Antibody design against a Hyphomicrobiales helix-turn-helix protein

The target is a helix-turn-helix protein from Hyphomicrobiales, possibly a single domain of it: MTTAAQLAQWRDKAGVTPVQMAAAMGISPAIYADLEAGTLPIEPIHGVAAKWALLRIAVETHDGEIAAMDTELLQLVLAASRLIGRLGDTCG

The starting antibody Fv, numbered sequentially along each chain, is: VH: QVQLVESGPGLVQPSQSLSITCTVSGFSMTYQHMHWVRQSPGKGLEWLGVISSEGELAYNAAFISRLSITKDNSKSQVFFKMNSLQPNDTAVYYCDRAKSPRGRMDYWGQGTLVTVSA VL: DVLMTQSPLSLPVSLGDQASISCRSSQTLLDSDGNTYLEWYLQKPGQSPKLLIYKVSERRYGVPDRFSGSGSGTDFTLKISRVEAEDLGVYYCFQGTHLPYTFGGGTKLEIK

Predicted structure:
């Protein structure tokens, strides 16, 4: 369950502006600003979009700790990475 | 690998301009801020300025009249220009990648020594 | 400009000792946004500075937990619980609250 305070903390630790976070989430800056301010309710889809944004930013900045800020995201990334690695073993 | 490489002139005559190019690799400057810092025996570490990920500038007021920072995201380069150099501008100049326009300079170049002849 | 005063200027230690480095600012580093933008950097001989701690107490990923930062307002401390040879060098505090951002003068951690 993602909160407005958590969105703000994630964005701050990732080192991006609200406009940049909104773009990475695929929403307008106005909507993002309201989510972070707590004046618009955070729906489950916003939480999913925020985790996607963290992953994109982590890759683009070469900074894996950004994706590690959420336990569920980290565990999913690690599991997916192991499964993807098996594809390489099978081919090679 | 995140890498930052400063390229500068080495020796500068008094009153001339200094131009340094910082070439970055291993990350996109889209989300990152770029700071400039210099280090000298007499003044230690001095913060000179920052260009934010979105292109916003802040300069140290002591240098604002003679300092210009620009960047070209498509070339992965940041440009530092300082006019009217004097011998006390002799220092190692660093470009830094940062997570904040206020600091968090998590990657530093090796620095380039600029000597202003007396 | 905010003056950042470090003490001591030189800190001789034996390996395994605890070390404590002080940084005092001439103005509060608590910003109106509720954050305190105080950082610690280590410069080993012949190297560029490396970020250790930001926002007073947040360790950069990969920094050992024997490093800890604390403080508030104008008084800040970096502690090293068990000094190792790789910890030797000059430590700088830095503030990002007030323009222009400023560094402390450094504290040299060295073997006695």
């Amino acid at each position: 369950m993602t909160t407005a305070a958590q969105l703000a903390q994630w964005r701050d630790k990732a080192g991006v502006t609200p406009v940049q976070m909104a773009a990475a989430m695929g929403i307008s800056p106005a909507i993002y600003a309201d989510l972070e301010a707590g004046t618009l309710p955070i729906e489950p889809i916003h939480g999913v979009a925020a985790k996607w944004a963290l992953l994109r930013i982590a890759v683009e900045t070469h900074d894996g700790e950004i994706a590690a800020m959420d336990t569920e995201l980290l565990q999913l990334v690690l599991a997916a990475s192991r499964l993807i690695g098996r594809l390489g073993d099978t081919c090679g | 690998q995140v890498q930052l490489v400063e390229s500068g002139p080495g020796l500068v005559q008094p009153s001339q301009s200094l131009s340094i190019t910082c070439t970055v690799s291993g990350f996109s400057m889209t989300y990152q801020h770029m700071h400039w810092v210099r280090q000298s025996p007499g003044k230690g570490l001095e913060w000179l300025g920052v260009i934010s990920s979105e292109g916003e500038l802040a300069y140290n007021a002591a240098f604002i009249s003679r300092l210009s920072i620009t960047k070209d995201n498509s070339k992965s380069q940041v440009f530092f220009k300082m006019n009217s150099l004097q011998p006390n501008d002799t220092a190692v100049y660093y470009c830094d990648r940062a997570k904040s326009p206020r600091g968090r300079m998590d990657y530093w170049g090796q620095g380039t020594l600029v000597t202003v002849s007396a | 400009d905010v003056l950042m005063t470090q003490s001591p200027l030189s800190l001789p230690v034996s390996l395994g000792d605890q070390a404590s480095i002080s940084c005092r600012s001439s103005q509060t580093l608590l910003d109106s946004d509720g954050n305190t933008y105080l950082e610690w950097y280590l410069q080993k001989p012949g190297q560029s500075p490396k970020l250790l701690i930001y926002k007073v107490s947040e360790r950069r990923y990969g920094v050992p937990d024997r490093f800890s930062g604390s403080g508030s307002g104008t008084d800040f401390t970096l502690k090293i619980s068990r000094v190792e040879a790789e910890d030797l060098g000059v430590y700088y505090c830095f503030q990002g609250t007030h323009l222009p951002y400023t560094f402390g003068g450094g504290t040299k951690l060295e073997i006695k």

All structures and binding effects here are computed predictions, not experimental measurements.

What happens if we begin with heavy-chain E54R/R104Y? This candidate is expected to reduce affinity greatly. In the starting design, heavy-chain Glu54 hydrogen-bonds to target Thr17 and lies against Gln20, while heavy-chain Arg104 hydrogen-bonds to the backbone of target Asp12 and Lys13. The candidate has no reliable modelled pose, so we cannot say which change does the harm.

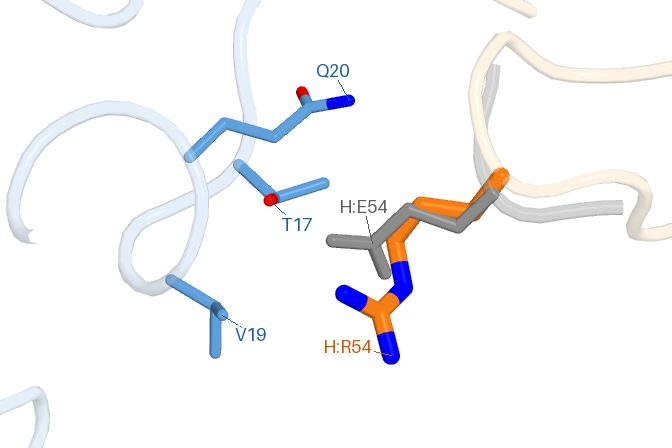
Heavy-chain E54R near target Thr17, Val19 and Gln20, with the old side chain gray, the new one orange and target residues blue. Here and below, any dashes link polar atoms that lie close in one sampled model; some don't hold up in repeat predictions, and the text doesn't count them.

How about heavy-chain S28N/Y31L with light-chain E58N? Together they are expected to enhance affinity, and this becomes the parent sequence, the running best on which later candidates build. In CDR-H1, Asn28 keeps serine's backbone hydrogen bond with target Glu60 and adds another through its amide. That may outweigh the losses: heavy-chain Leu31 no longer reaches target Val16 and Ile57, and light-chain Asn58 gives up a salt bridge with target Lys13.

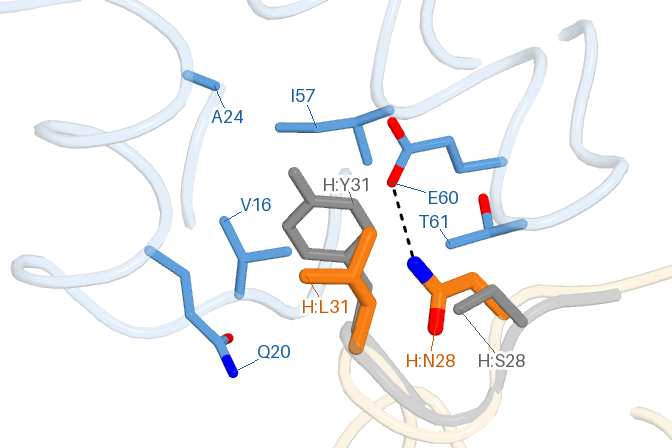
Heavy-chain S28N/Y31L beside target Val16, Gln20, Ile57, Glu60 and Thr61.

Suppose we make heavy-chain L31Y/K99R and light-chain N58E? Affinity is expected to fall. Yet heavy-chain Tyr31 regains target Val16 and Ile57, and light-chain Glu58 recovers its salt bridge. In CDR-H3, Arg99 keeps lysine's pairing with target Asp63 and reaches Thr61 and Ile66, though it stops resting on Ala14 and Gly15. The contacts do not readily explain the decline.

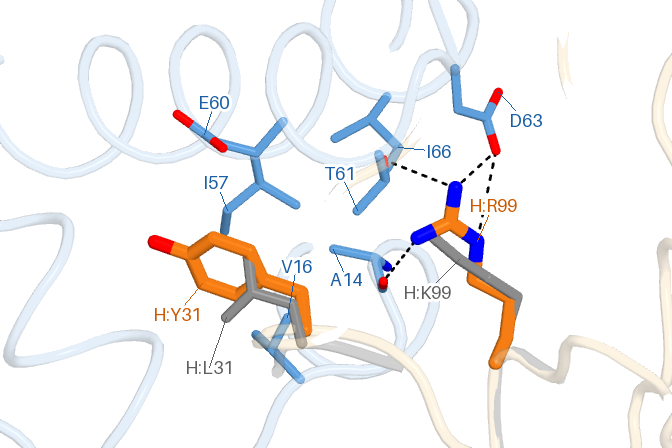
Heavy-chain L31Y/K99R with target Val16, Ile57, Thr61, Asp63 and Ile66.

And heavy-chain L31Y/K99R alone? The pair is expected to reduce affinity sharply. Heavy-chain Arg99 sits as in the last candidate, but Tyr31 covers only what leucine did: target Gln20, Glu60 and Thr61. These two candidates differ only at light-chain position 58, which suggests that a glutamate facing target Lys13 helps.

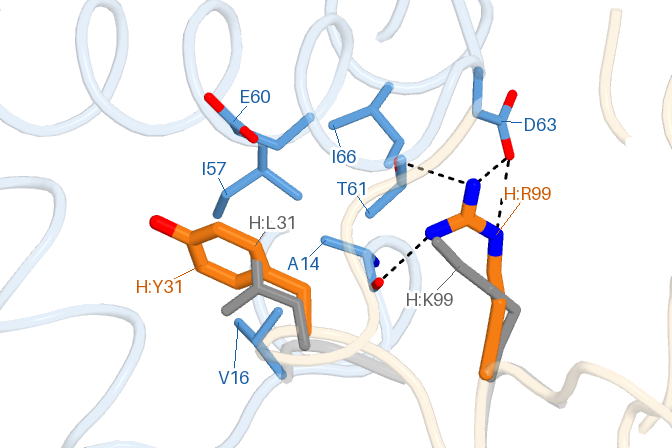
Heavy-chain L31Y/K99R near target Ala14, Glu60, Thr61 and Asp63.

What do we get from heavy-chain N28S/L31Y? We get an expected reduction in affinity. Heavy-chain Tyr31 again spreads onto target Val16 and Ile57, but Ser28 lacks asparagine's extra hydrogen bond to target Glu60, and heavy-chain Lys99 loses its bond to the target's Ala14 backbone. Broader packing apparently does not make up for these losses.

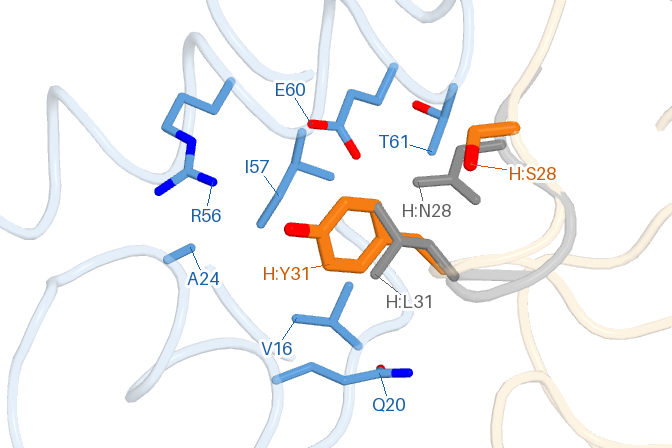
Heavy-chain N28S/L31Y alongside target Val16, Ile57, Glu60 and Thr61.

How does heavy-chain F27W/N28W/R97Q fare? A large drop in affinity is expected. In the parent sequence, Phe27 rests on target Thr61, Asn28 bonds to target Glu60, and Arg97 bonds to the target's Thr61 backbone. Two tryptophans may crowd this helix end, and glutamine is shorter than arginine and uncharged, but without a dependable pose these remain guesses.

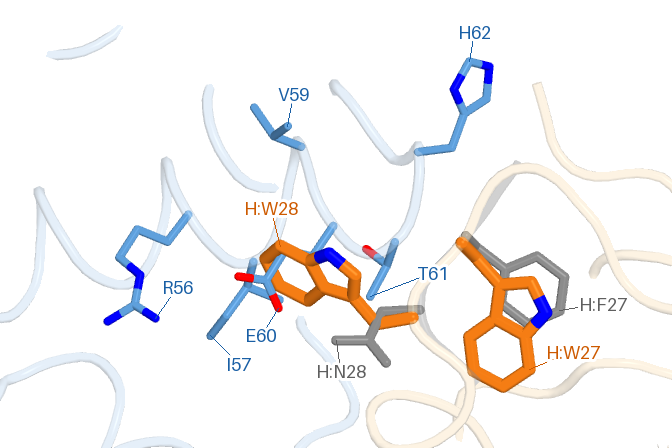
Heavy-chain F27W/N28W laid onto the parent sequence's pose, near target Glu60, Thr61 and His62.

What follows from heavy-chain L31Y/Q32R? It is expected to enhance affinity, and both changes enter the parent sequence. Heavy-chain Gln32 merely leaned on target Thr61. Arg32 keeps that contact, forms a salt bridge with target Asp63 and bonds to the backbone of Ala14 and Gly15, where carbonyls at a helix end would suit its positive charge. Heavy-chain Lys99 switches from target Asp63 to Glu65. Since heavy-chain Tyr31 covers less than leucine did, arginine is the likelier contributor, though it is not tested alone.

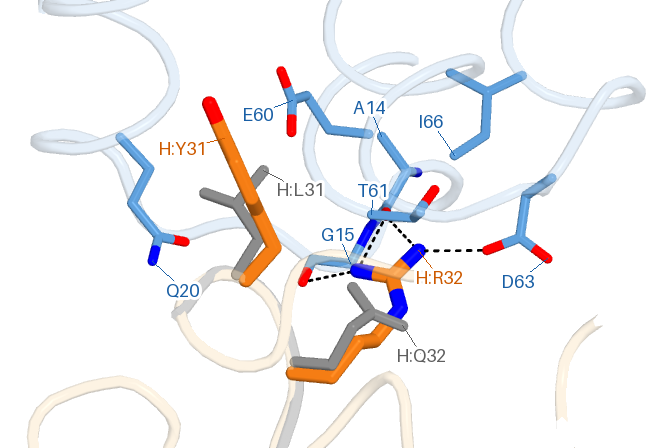
Heavy-chain L31Y/Q32R among target Ala14, Gly15, Glu60, Thr61 and Asp63.

Where does heavy-chain Y31T/K99H take us? It is expected to reduce affinity considerably. The small heavy-chain Thr31 only grazes target Glu60 and Thr61, on which tyrosine rested. Heavy-chain His99, probably neutral, trades the salt bridge with target Glu65 for a hydrogen bond to Asp63. Heavy-chain Asn28 also loses its extra bond to target Glu60.

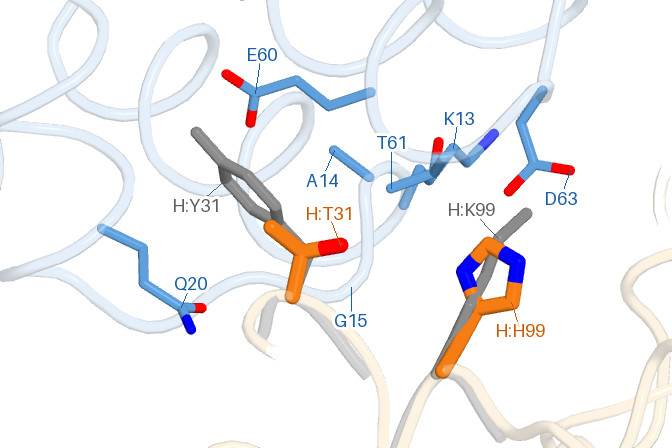
Heavy-chain Y31T/K99H with target Gly15, Glu60, Thr61 and Asp63.

What about heavy-chain G26N/N28K/K99N? Lower affinity is expected. Heavy-chain Asn26 engages target His62, which glycine hardly reached, but Lys28 holds target Glu60 only through the backbone, forming no salt bridge despite the opposite charges. Heavy-chain Asn99 loses the pairing with target Glu65. The lost contacts seem to count for more.

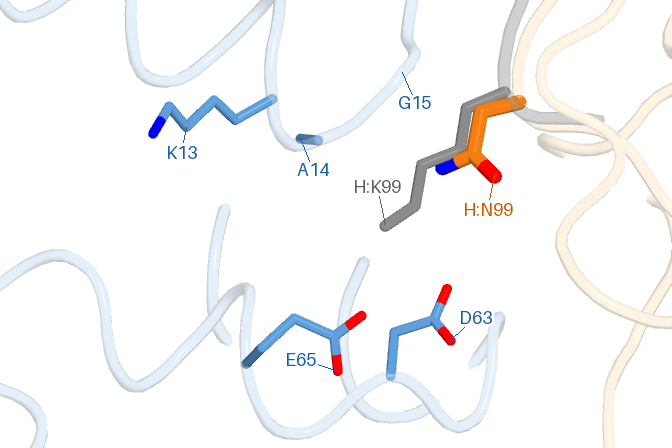
Heavy-chain K99N near target Lys13, Ala14, Gly15 and Glu65.

What would heavy-chain K99I/Y107K do? This pair is expected to reduce affinity. Heavy-chain Ile99 cannot form lysine's salt bridge, and Lys107 makes no lasting contact where tyrosine brushed target His62 and Asp63. Light-chain Arg60 picks up target Asp63 and Glu65, but heavy-chain Arg32 and Arg97 both lose their salt bridges to Asp63. This acidic patch probably prefers a cation at heavy-chain position 99.

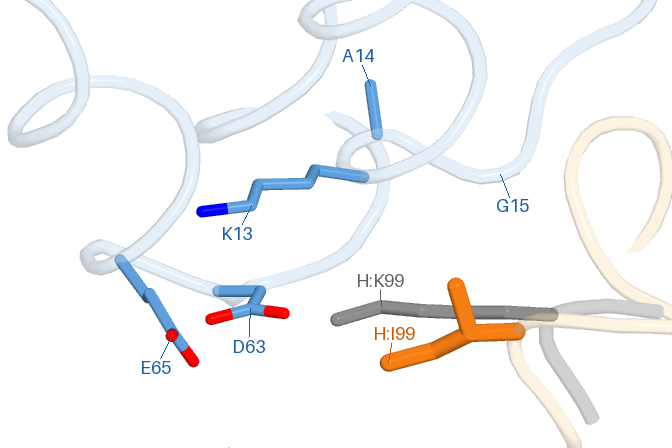
Heavy-chain K99I beside target Gly15, Asp63 and Glu65.

And if we try heavy-chain F27L/Y107H? The expected result is weaker affinity. Heavy-chain Leu27 loses the phenyl ring's packing on target Thr61, while His107 stays as peripheral as tyrosine. Heavy-chain Lys99 gains a salt bridge with target Asp63, but heavy-chain Asp106 now lies near target Glu65, a like charge. Lost packing and repulsion may both contribute.

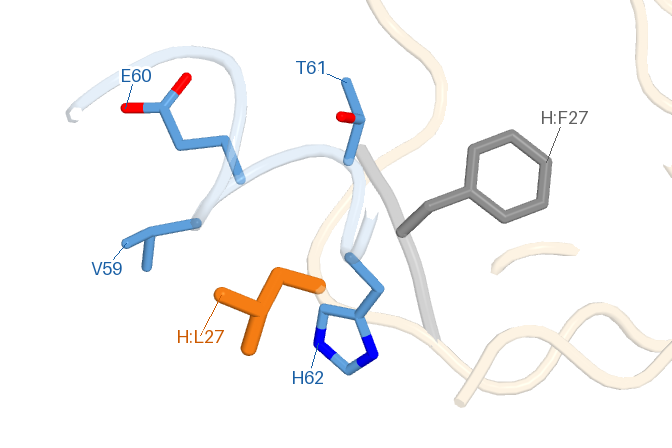
Heavy-chain F27L next to target Glu60, Thr61 and His62.

What comes of heavy-chain K99R with light-chain N58E? They are expected to enhance affinity, and both join the parent sequence. Where lysine paired only with target Glu65, the broad guanidinium of heavy-chain Arg99 bridges Asp63 and Glu65 and bonds to the target's Lys13 backbone. Light-chain Glu58 restores the salt bridge with that same lysine. Both changes appeared in an earlier losing candidate, which lacked only heavy-chain Arg32, so their value appears to depend on that neighbour.

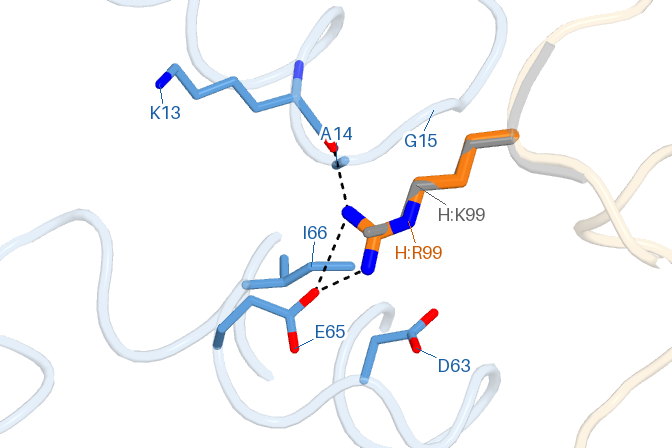
Heavy-chain K99R with target Lys13, Gly15, Asp63 and Glu65.

What is the effect of heavy-chain R32S with light-chain N35Y? Affinity is expected to be much reduced. Heavy-chain Ser32 is too short for arginine's bonds to target Ala14, Gly15 and Asp63, and heavy-chain Arg99 shifts toward target Thr61, leaving Glu65. Light-chain position 35 has no steady hold on the target before or after, so losing the arginine is the probable cause.

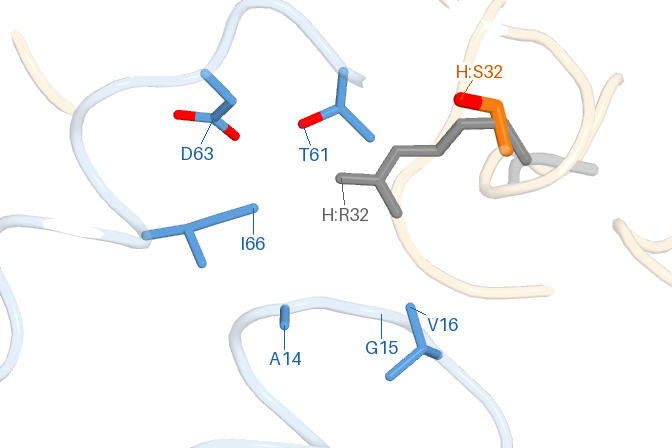
Heavy-chain R32S near target Ala14, Gly15, Thr61 and Asp63.

How does the antibody respond to heavy-chain T30Q/R32H? It is expected to lose a great deal of affinity. Heavy-chain Thr30 bonded to target Gln20 through its backbone, which glutamine could in principle still do, whereas histidine lacks the reach and steady charge of heavy-chain Arg32. That points toward position 32, although no trustworthy pose is available to check.

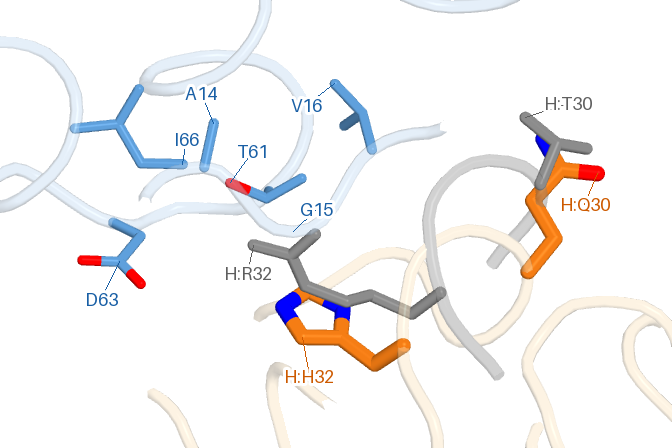
Heavy-chain T30Q/R32H, shown at target Ala14, Gly15, Thr61 and Asp63.

What about heavy-chain Y107S with light-chain Y54L? Affinity is expected to stay about level, and the parent sequence stands. Heavy-chain Tyr107 only skimmed target Asp63, as light-chain Tyr54 did target Lys13, and neither replacement makes steady contact. Both rings seem to add little at the rim.

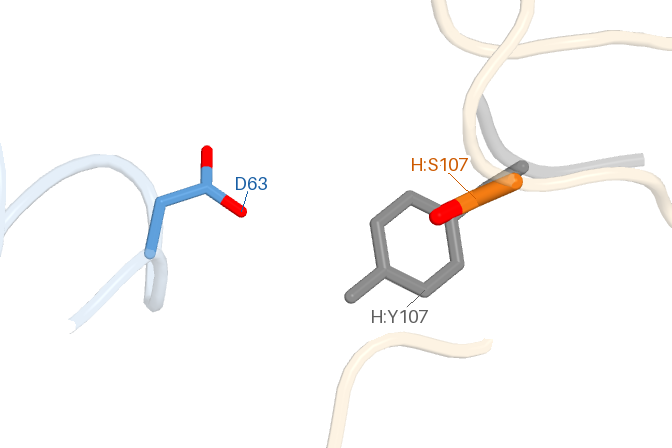
Heavy-chain Y107S near target Asp63.

What does heavy-chain T30Y/R104P bring? It is expected to reduce affinity. Heavy-chain Tyr30 keeps the backbone bond to target Gln20 and adds packing there. Proline, however, has no hydrogen to donate, and heavy-chain Arg104's bonds to the backbone of target Asp12 and Lys13 vanish, a plausible reason for the decline.

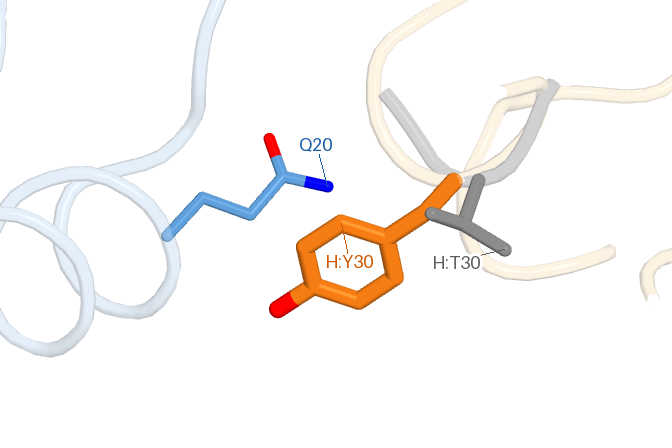
Heavy-chain T30Y against target Gln20.

The best design overall therefore differs from the start by heavy-chain S28N/Q32R/K99R, with heavy-chain Tyr31 and light-chain Glu58 restored. It has a confidently modelled interface and is expected to enhance affinity greatly over the start: VH: QVQLVESGPGLVQPSQSLSITCTVSGFNMTYRHMHWVRQSPGKGLEWLGVISSEGELAYNAAFISRLSITKDNSKSQVFFKMNSLQPNDTAVYYCDRARSPRGRMDYWGQGTLVTVSA VL: DVLMTQSPLSLPVSLGDQASISCRSSQTLLDSDGNTYLEWYLQKPGQSPKLLIYKVSERRYGVPDRFSGSGSGTDFTLKISRVEAEDLGVYYCFQGTHLPYTFGGGTKLEIK

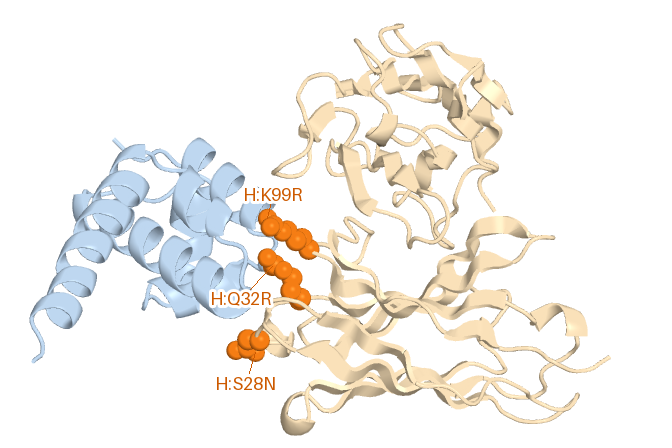
The final complex, with the target pale blue, the binder pale orange and side chains that differ from the start as orange spheres.

So what does this target want? The predictions favor long, positive side chains at heavy-chain positions 32, 97, 99 and 104, which between them meet target Asp63 and Glu65 and the backbone of Asp12 through Gly15 and of Thr61. Arginine at 32 has the strongest support, and arginine at 99 is favored only alongside it. At target Glu60 and Thr61, they favor an amide at heavy-chain position 28, phenylalanine at 27 and a sizeable side chain at 31, while light-chain Glu58 complements target Lys13. They disfavor short or neutral residues at heavy-chain positions 32 and 99, replacing heavy-chain Arg104, and paired tryptophans at heavy-chain 27 and 28, though each of these was tried only with other changes.